# A nanobody against an antibiotic biosynthesis monooxygenase

The nanobody covered a mostly helical surface of an antibiotic biosynthesis monooxygenase from an unclassified Anderseniella. One helix supplied a nonpolar strip followed by charged and polar side chains, and a second lay alongside. All structures and changes in binding described here came from computation, and none was measured.

Target sequence, possibly a single domain: MFVVTAEFRLKPDMLNAFMPLMLIQAEKSLSNEPGCLVFDVCIEHDDSEDVVFLYEVYQDEAAFALHMETPHYLAFSETTSELVAAKSVRRYDRILPQTGPLQ

Starting nanobody: QVQLQESGGGLVQAGGSLRLSCAASGNTSSIIYMGWYRQAPGKEREFVAGIYGSLTFYADSVKGRFTISRDNAKNTVYLQMNSLKPEDTAVYYCAAYGAGTFPPYWGQGTQVTVSS

In silico complex, binder last:
């Protein structure tokens, strides 16, 4: 399993404009990408406003590469670019749980 | 295809109320989000309110004055606008996102004018 985390730091007062678009992107990834297994959208517990965290799980790295080519990803990236002050992305191999296809 | 028809715009005095409607037709079962946006003369289009399932979102400038709601049986989204101010004057647009579509579907817009 290939894990991706993303953190969006939003421009001031942009959370409510950003969140519906983020939720649309999450739903389209889960419904239209067979290789997208988990797409969690989170906000900070301590209300450090204007930060959104994503936890994503893909079948493999190739599935994540396909995700970045989808029309809904590209549309999300384009429509939200003016709302985001900074974005960071990290990639991980999931060691546990070991739920994946048999080799 | 999805088609969106806004209604309910008009001229109203400051402090007054209007209710905008956006009726969706066509392949409406694919719609996952509907929202209201507005554009004043010489300004960029801005987010006003949105509804995703049971979740509602509001721009800070309209919180407490505007309420978005949905009638699933009629495939219609409403924007109840109370305590209207001259700065709410704009063309109001309805938008919908469906599965597999980009860009979103847009309505033609309805004018709201708030006089002092």

Residues were numbered sequentially along each chain, without an antibody numbering scheme. Each round made replacements in the nanobody and was compared with the running best, initially the starting design.

## The helix face around Pro20

Round 1 changed tyrosine 33 to tryptophan and alanine 99 to arginine, and the variant was expected to be a much weaker binder. Tyr33 in CDR1 had rested on the target's Pro20 and Ile24, while Ala99 in CDR3 had grazed its Lys28. No reliable binding pose emerged. Crowding by tryptophan or repulsion between arginine and lysine could have been responsible.

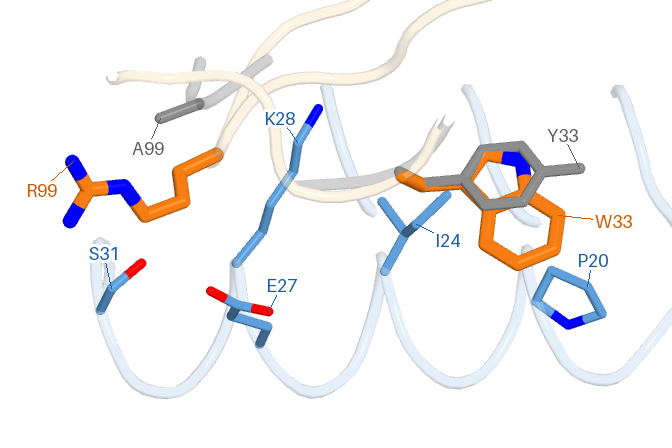
Tyrosine 33 to tryptophan and alanine 99 to arginine on the earlier pose near target Pro20, Ile24 and Lys28, with old side chains gray, new ones orange and target residues blue. Only one of the repeated predictions is pictured each time, with dashes for its possible hydrogen bonds; the text goes by what most predictions agree on, which may be fewer bonds.

In round 2, phenylalanine 57 to serine gave what was expected to be a far weaker binder. The CDR2 ring had covered the target's Met19, Pro20 and Leu23, and without it the nanobody could not be placed with confidence. Small, polar serine probably left that greasy patch uncovered.

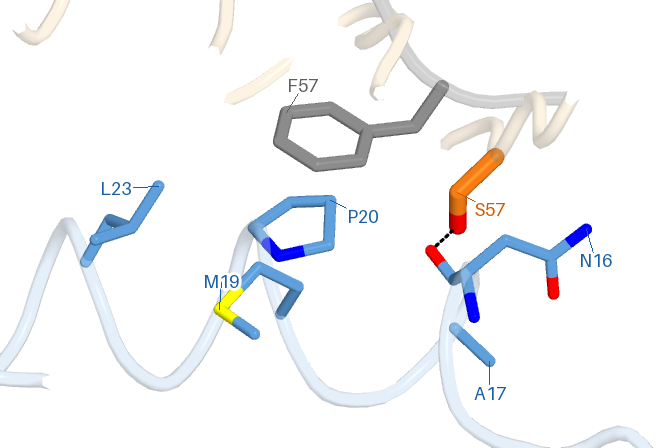
Phenylalanine 57 to serine beside target Met19, Pro20 and Leu23.

## The polar end of the helix

Round 3 replaced glycine 53 with arginine, and a much stronger binder was expected. This CDR2 glycine had made no consistent contact, whereas arginine formed a salt bridge with the target's Glu27. The nanobody's Tyr58 also gained a backbone hydrogen bond to target Asn16. A long, positive side chain apparently suited the nearby carboxylate, and the variant became the running best.

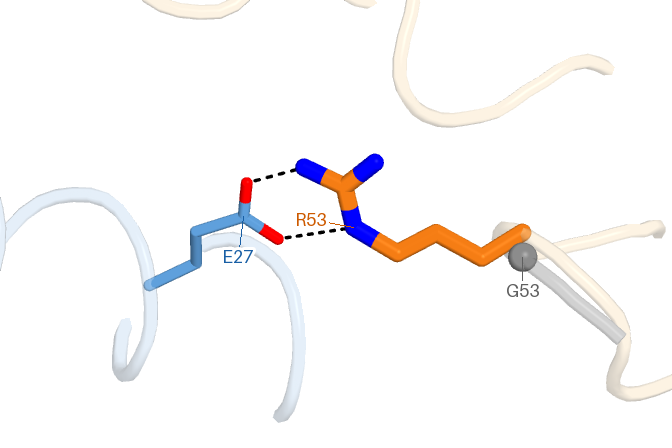
Glycine 53 to arginine beside target Glu27.

With glycine 98 to threonine and alanine 99 to threonine, the round 4 design was expected to be a stronger binder. Position 98 kept its backbone hydrogen bond to the target's Lys28, and position 99 now brushed Asn32 as well as Lys28. These small differences did not explain the gain, though threonines may have stiffened CDR3. Both were carried forward.

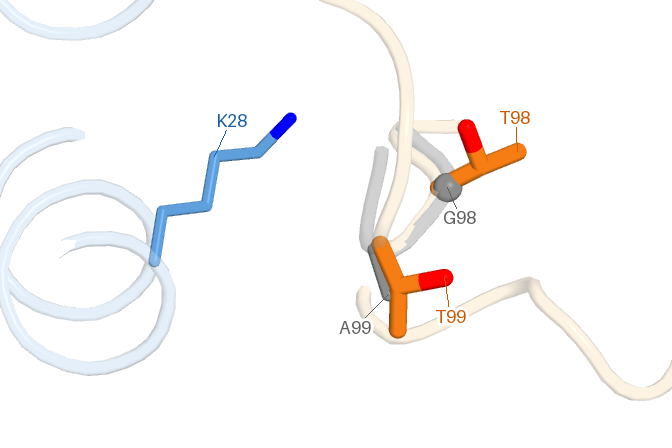
Glycine 98 to threonine and alanine 99 to threonine near target Lys28.

Round 5 paired tyrosine 52 to phenylalanine with arginine 53 to asparagine, for what was expected to be a far weaker binder. Phe52 in CDR2 still lay against the target's Leu23 and Ile24 and touched Glu27, but lacked tyrosine's hydrogen bond to it. Shorter, neutral Asn53 lost the salt bridge. A new contact between framework Phe47 and target Pro20 apparently did not make up for losing both bonds.

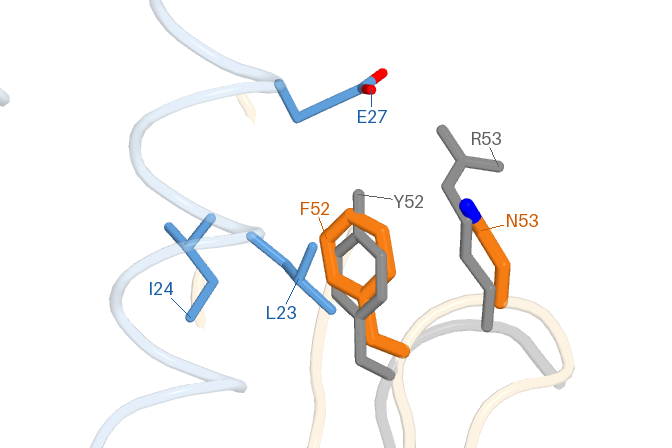
Tyrosine 52 to phenylalanine and arginine 53 to asparagine near target Leu23, Ile24 and Glu27.

## The nonpolar contacts on both helices

Round 6 tried phenylalanine 57 to valine and glycine 100 to glutamine. The result was expected to be a much weaker binder, and it had no dependable pose. Valine was nonpolar but perhaps too short to span the target's Met19, Pro20 and Leu23. Gly100 in CDR3 had only skimmed target Lys28, and its replacement's share of the loss was unknown.

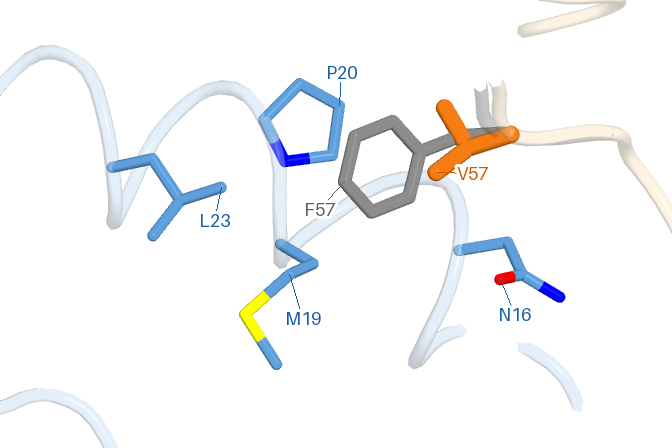
Phenylalanine 57 to valine on the earlier pose, by target Met19, Pro20 and Leu23.

Phenylalanine 57 to aspartate and phenylalanine 102 to glycine, in round 7, were expected to make a far weaker binder. In the running best, CDR3's Phe102 lay against the target's Ile24, Lys28, Ala75 and Phe76. The variant lost both rings and yielded no convincing complex. A charge on the nonpolar patch under position 57 might alone have accounted for that.

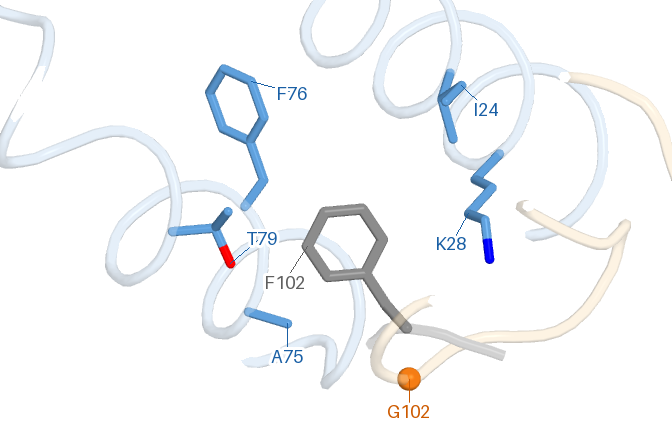
Phenylalanine 102 to glycine on the earlier pose, by target Ile24, Lys28, Ala75 and Phe76.

For round 8, tyrosine 33 to glutamate accompanied phenylalanine 57 to serine, and a much weaker binder was expected. Both rings that had met the target's Pro20 gave way to polar groups, and the pose became uncertain. Since Ser57 had done this alone, little could be learned about Glu33.

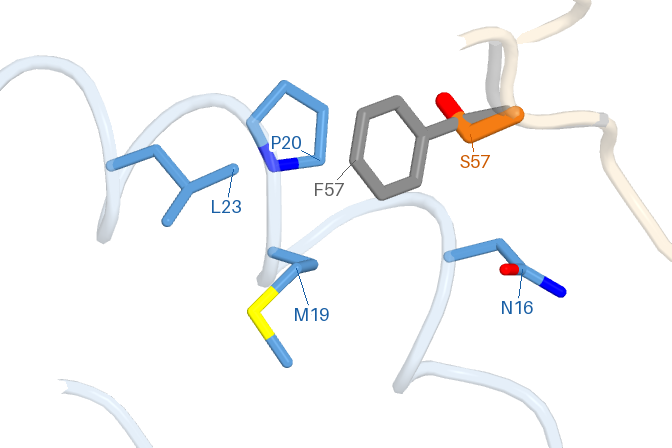
Phenylalanine 57 to serine on the earlier pose, by target Met19, Pro20 and Leu23.

Round 9 made isoleucine 32 to tyrosine and phenylalanine 102 to methionine, which left the nanobody expected to be a far weaker binder. Ile32 in CDR1 had fitted against the target's Ile24 and Glu27, and Phe102 had reached across both helices. With no trustworthy pose, crowding by Tyr32 was only a guess, inseparable from the effect of Met102.

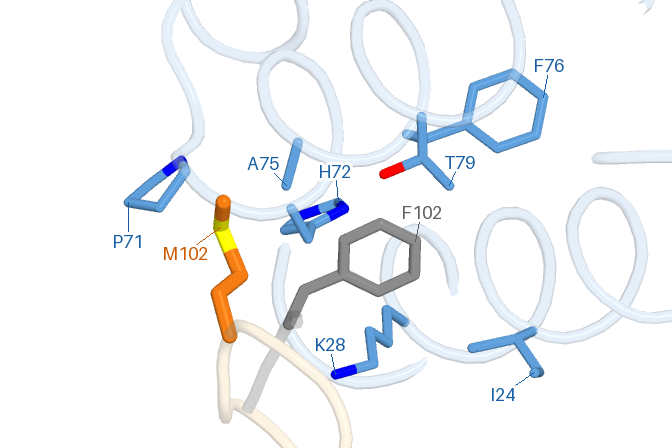
Phenylalanine 102 to methionine on the earlier pose, by target Ile24, Lys28, Ala75 and Phe76.

## CDR3 and the aromatic residues

After threonine 101 to methionine and phenylalanine 102 to leucine, the round 10 variant was expected to be about as strong a binder as the running best. Met101 traded a backbone hydrogen bond with the target's Lys28 for contact with Asn32 and Pro71. Leu102 gave up the ring's packing, but its backbone and that of Gly100 now bonded to Lys28. The loop seemed able to rearrange and compensate. Neither replacement was kept.

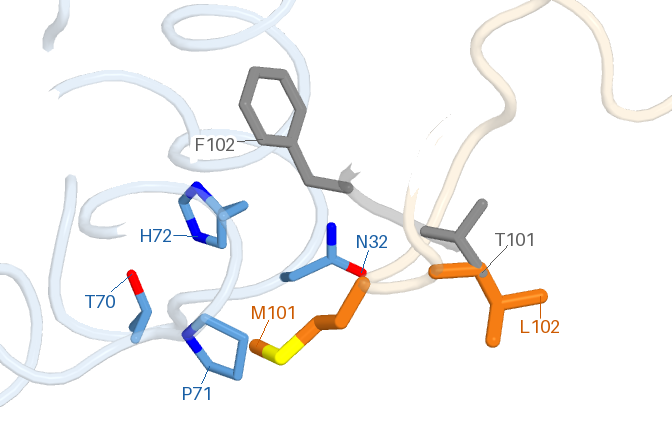
Threonine 101 to methionine and phenylalanine 102 to leucine, with the old binder laid onto the new pose, near target Asn32, Pro71 and His72.

Round 11, threonine 101 to serine, was expected to yield neither a stronger nor a weaker binder. The backbone hydrogen bond to target Lys28 faded to a glancing contact, suggesting that it had contributed little. Thr101 stayed.

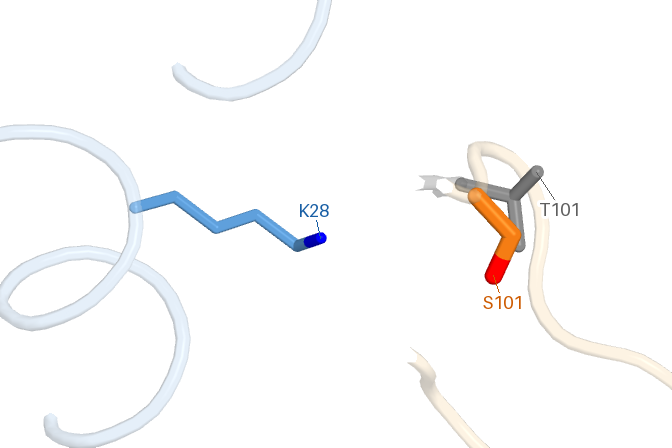
Threonine 101 to serine beside target Lys28.

Round 12 changed phenylalanine 57 to methionine, and this was expected to be a much weaker binder. Although large and nonpolar, methionine gave no reliable pose. The target's Met19, Pro20 and Leu23 seemed to favor a flat, rigid ring over a flexible chain.

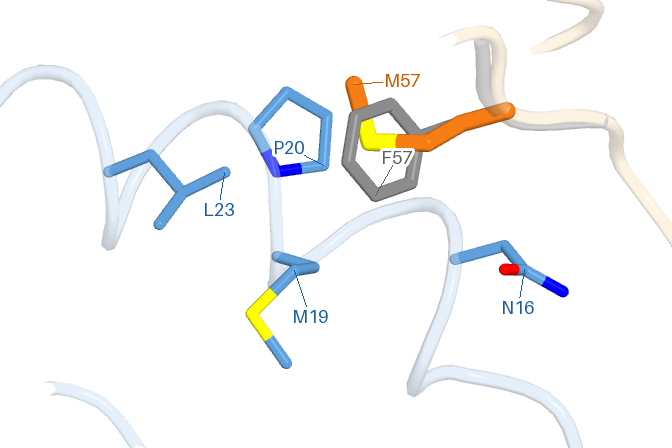
Phenylalanine 57 to methionine on the earlier pose, by target Met19, Pro20 and Leu23.

Tyrosine 33 to leucine and tyrosine 52 to valine made up round 13, with a far weaker binder expected. The two rings had covered the target's Pro20, Leu23 and Ile24, and Tyr52 had bonded to Glu27. The variant could not be positioned confidently. Smaller side chains probably left gaps, though neither was tested alone.

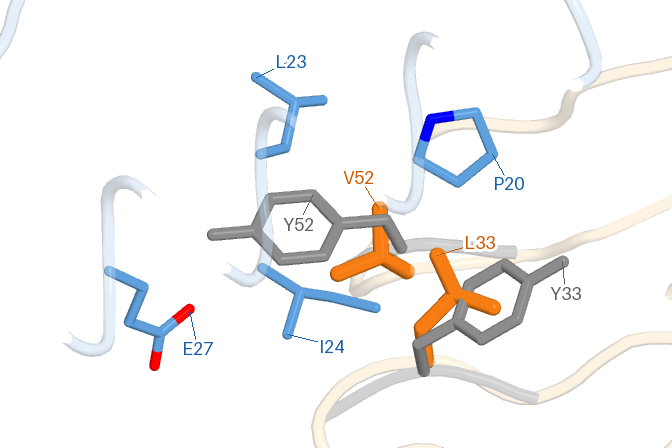
Tyrosine 33 to leucine and tyrosine 52 to valine on the earlier pose, by target Pro20, Leu23, Ile24 and Glu27.

## The loops around Ile24

Round 14 combined tyrosine 97 to aspartate with phenylalanine 102 to valine, and the design was expected to be a stronger binder. Tyr97 in CDR3 had leaned on the target's Leu21 and Ile24. Aspartate kept the Ile24 contact and formed a salt bridge with Lys28, while Val102 merely grazed that lysine.

The nanobody's Thr98 and Thr101 lost their backbone bonds to Lys28 and turned over the loop's anchoring in part to target Asn32, which now bonded to the Thr99 backbone and touched Thr101. Framework Phe47 also reached target Pro20. The new charge pair plausibly outweighed the lost packing, but the replacements were not separated. Both entered the running best.

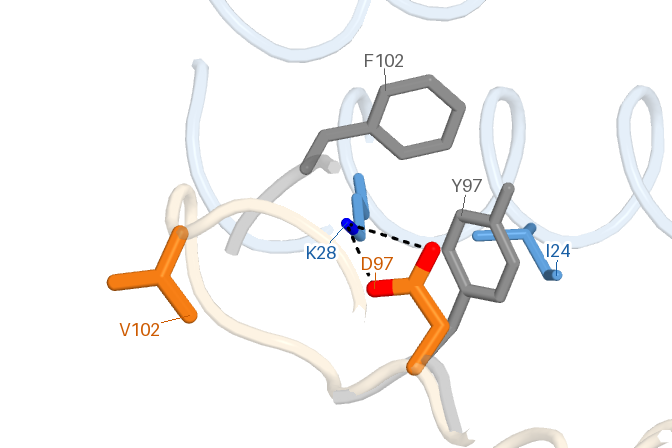
Tyrosine 97 to aspartate and phenylalanine 102 to valine, with the old binder laid onto the new pose, near target Ile24 and Lys28.

Round 15 made isoleucine 32 to valine and tyrosine 52 to phenylalanine, and an equally strong binder was expected. Val32 lost the target's Ile24 but kept Glu27, which Thr99 now also touched. Phe52 preserved the ring's packing without the hydrogen bond. This suggested that the round 5 loss had come mainly from removing Arg53. The running best stood.

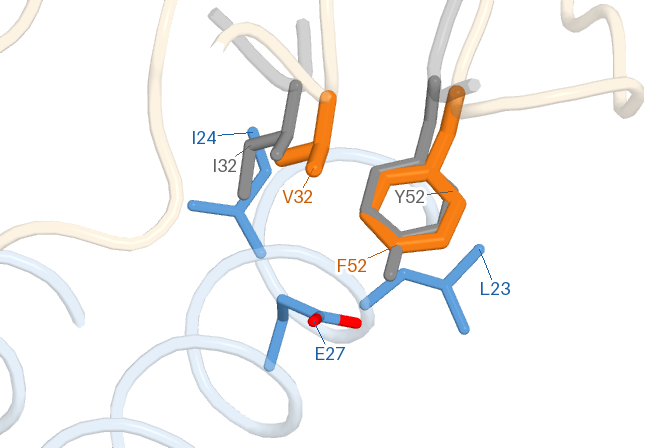
Isoleucine 32 to valine and tyrosine 52 to phenylalanine near target Leu23, Ile24 and Glu27.

In round 16, isoleucine 32 to valine with tyrosine 58 to threonine was expected to give a binder of much the same strength. Val32 retained only a faint contact with target Glu27, which Thr99 again reached. Position 58 in CDR2 kept its bond to target Asn16, as befitted a contact made through the backbone. Neither replacement was adopted.

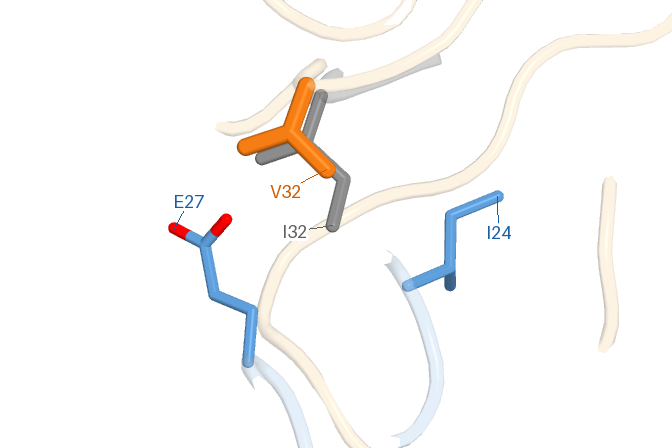
Isoleucine 32 to valine near target Ile24 and Glu27.

## The interface as a whole

The best design came from round 14 and was expected to be a much stronger binder than the start, with a confidently modelled interface. It carried Arg53, Asp97, Thr98, Thr99 and Val102.

Final nanobody: QVQLQESGGGLVQAGGSLRLSCAASGNTSSIIYMGWYRQAPGKEREFVAGIYRSLTFYADSVKGRFTISRDNAKNTVYLQMNSLKPEDTAVYYCAADTTGTVPPYWGQGTQVTVSS

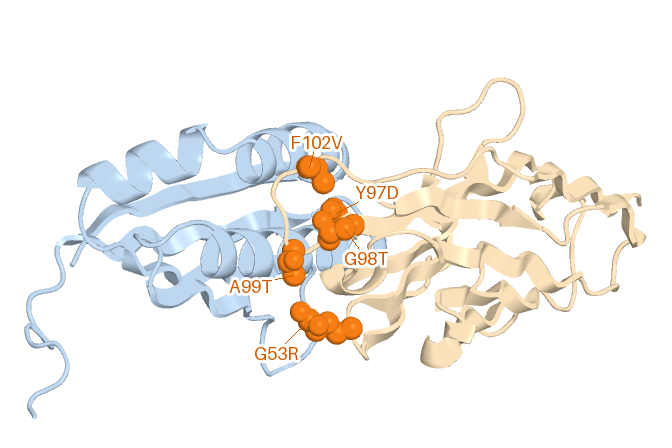
The final complex, with the target pale blue, the nanobody pale orange and side chains differing from the start as orange spheres.

The predictions favored aromatic cover for the target's nonpolar strip. The nanobody's Phe57, over Met19, Pro20 and Leu23, was the clearest case, since every variant lacking it fared far worse. They also favored keeping Tyr33 and a ring at 52, whose hydroxyl seemed dispensable, although both positions were only changed in pairs.

Beside that strip, they favored complementary charges: Arg53 for target Glu27 and, less certainly, Asp97 for target Lys28. Threonines at 98 and 99 helped as a pair, while positions 58, 101 and 102 tolerated some variation, and 32 accepted valine. The changes to avoid were removing the Phe57 ring or the Arg53 charge and, more tentatively, adding bulk at 32 or 33.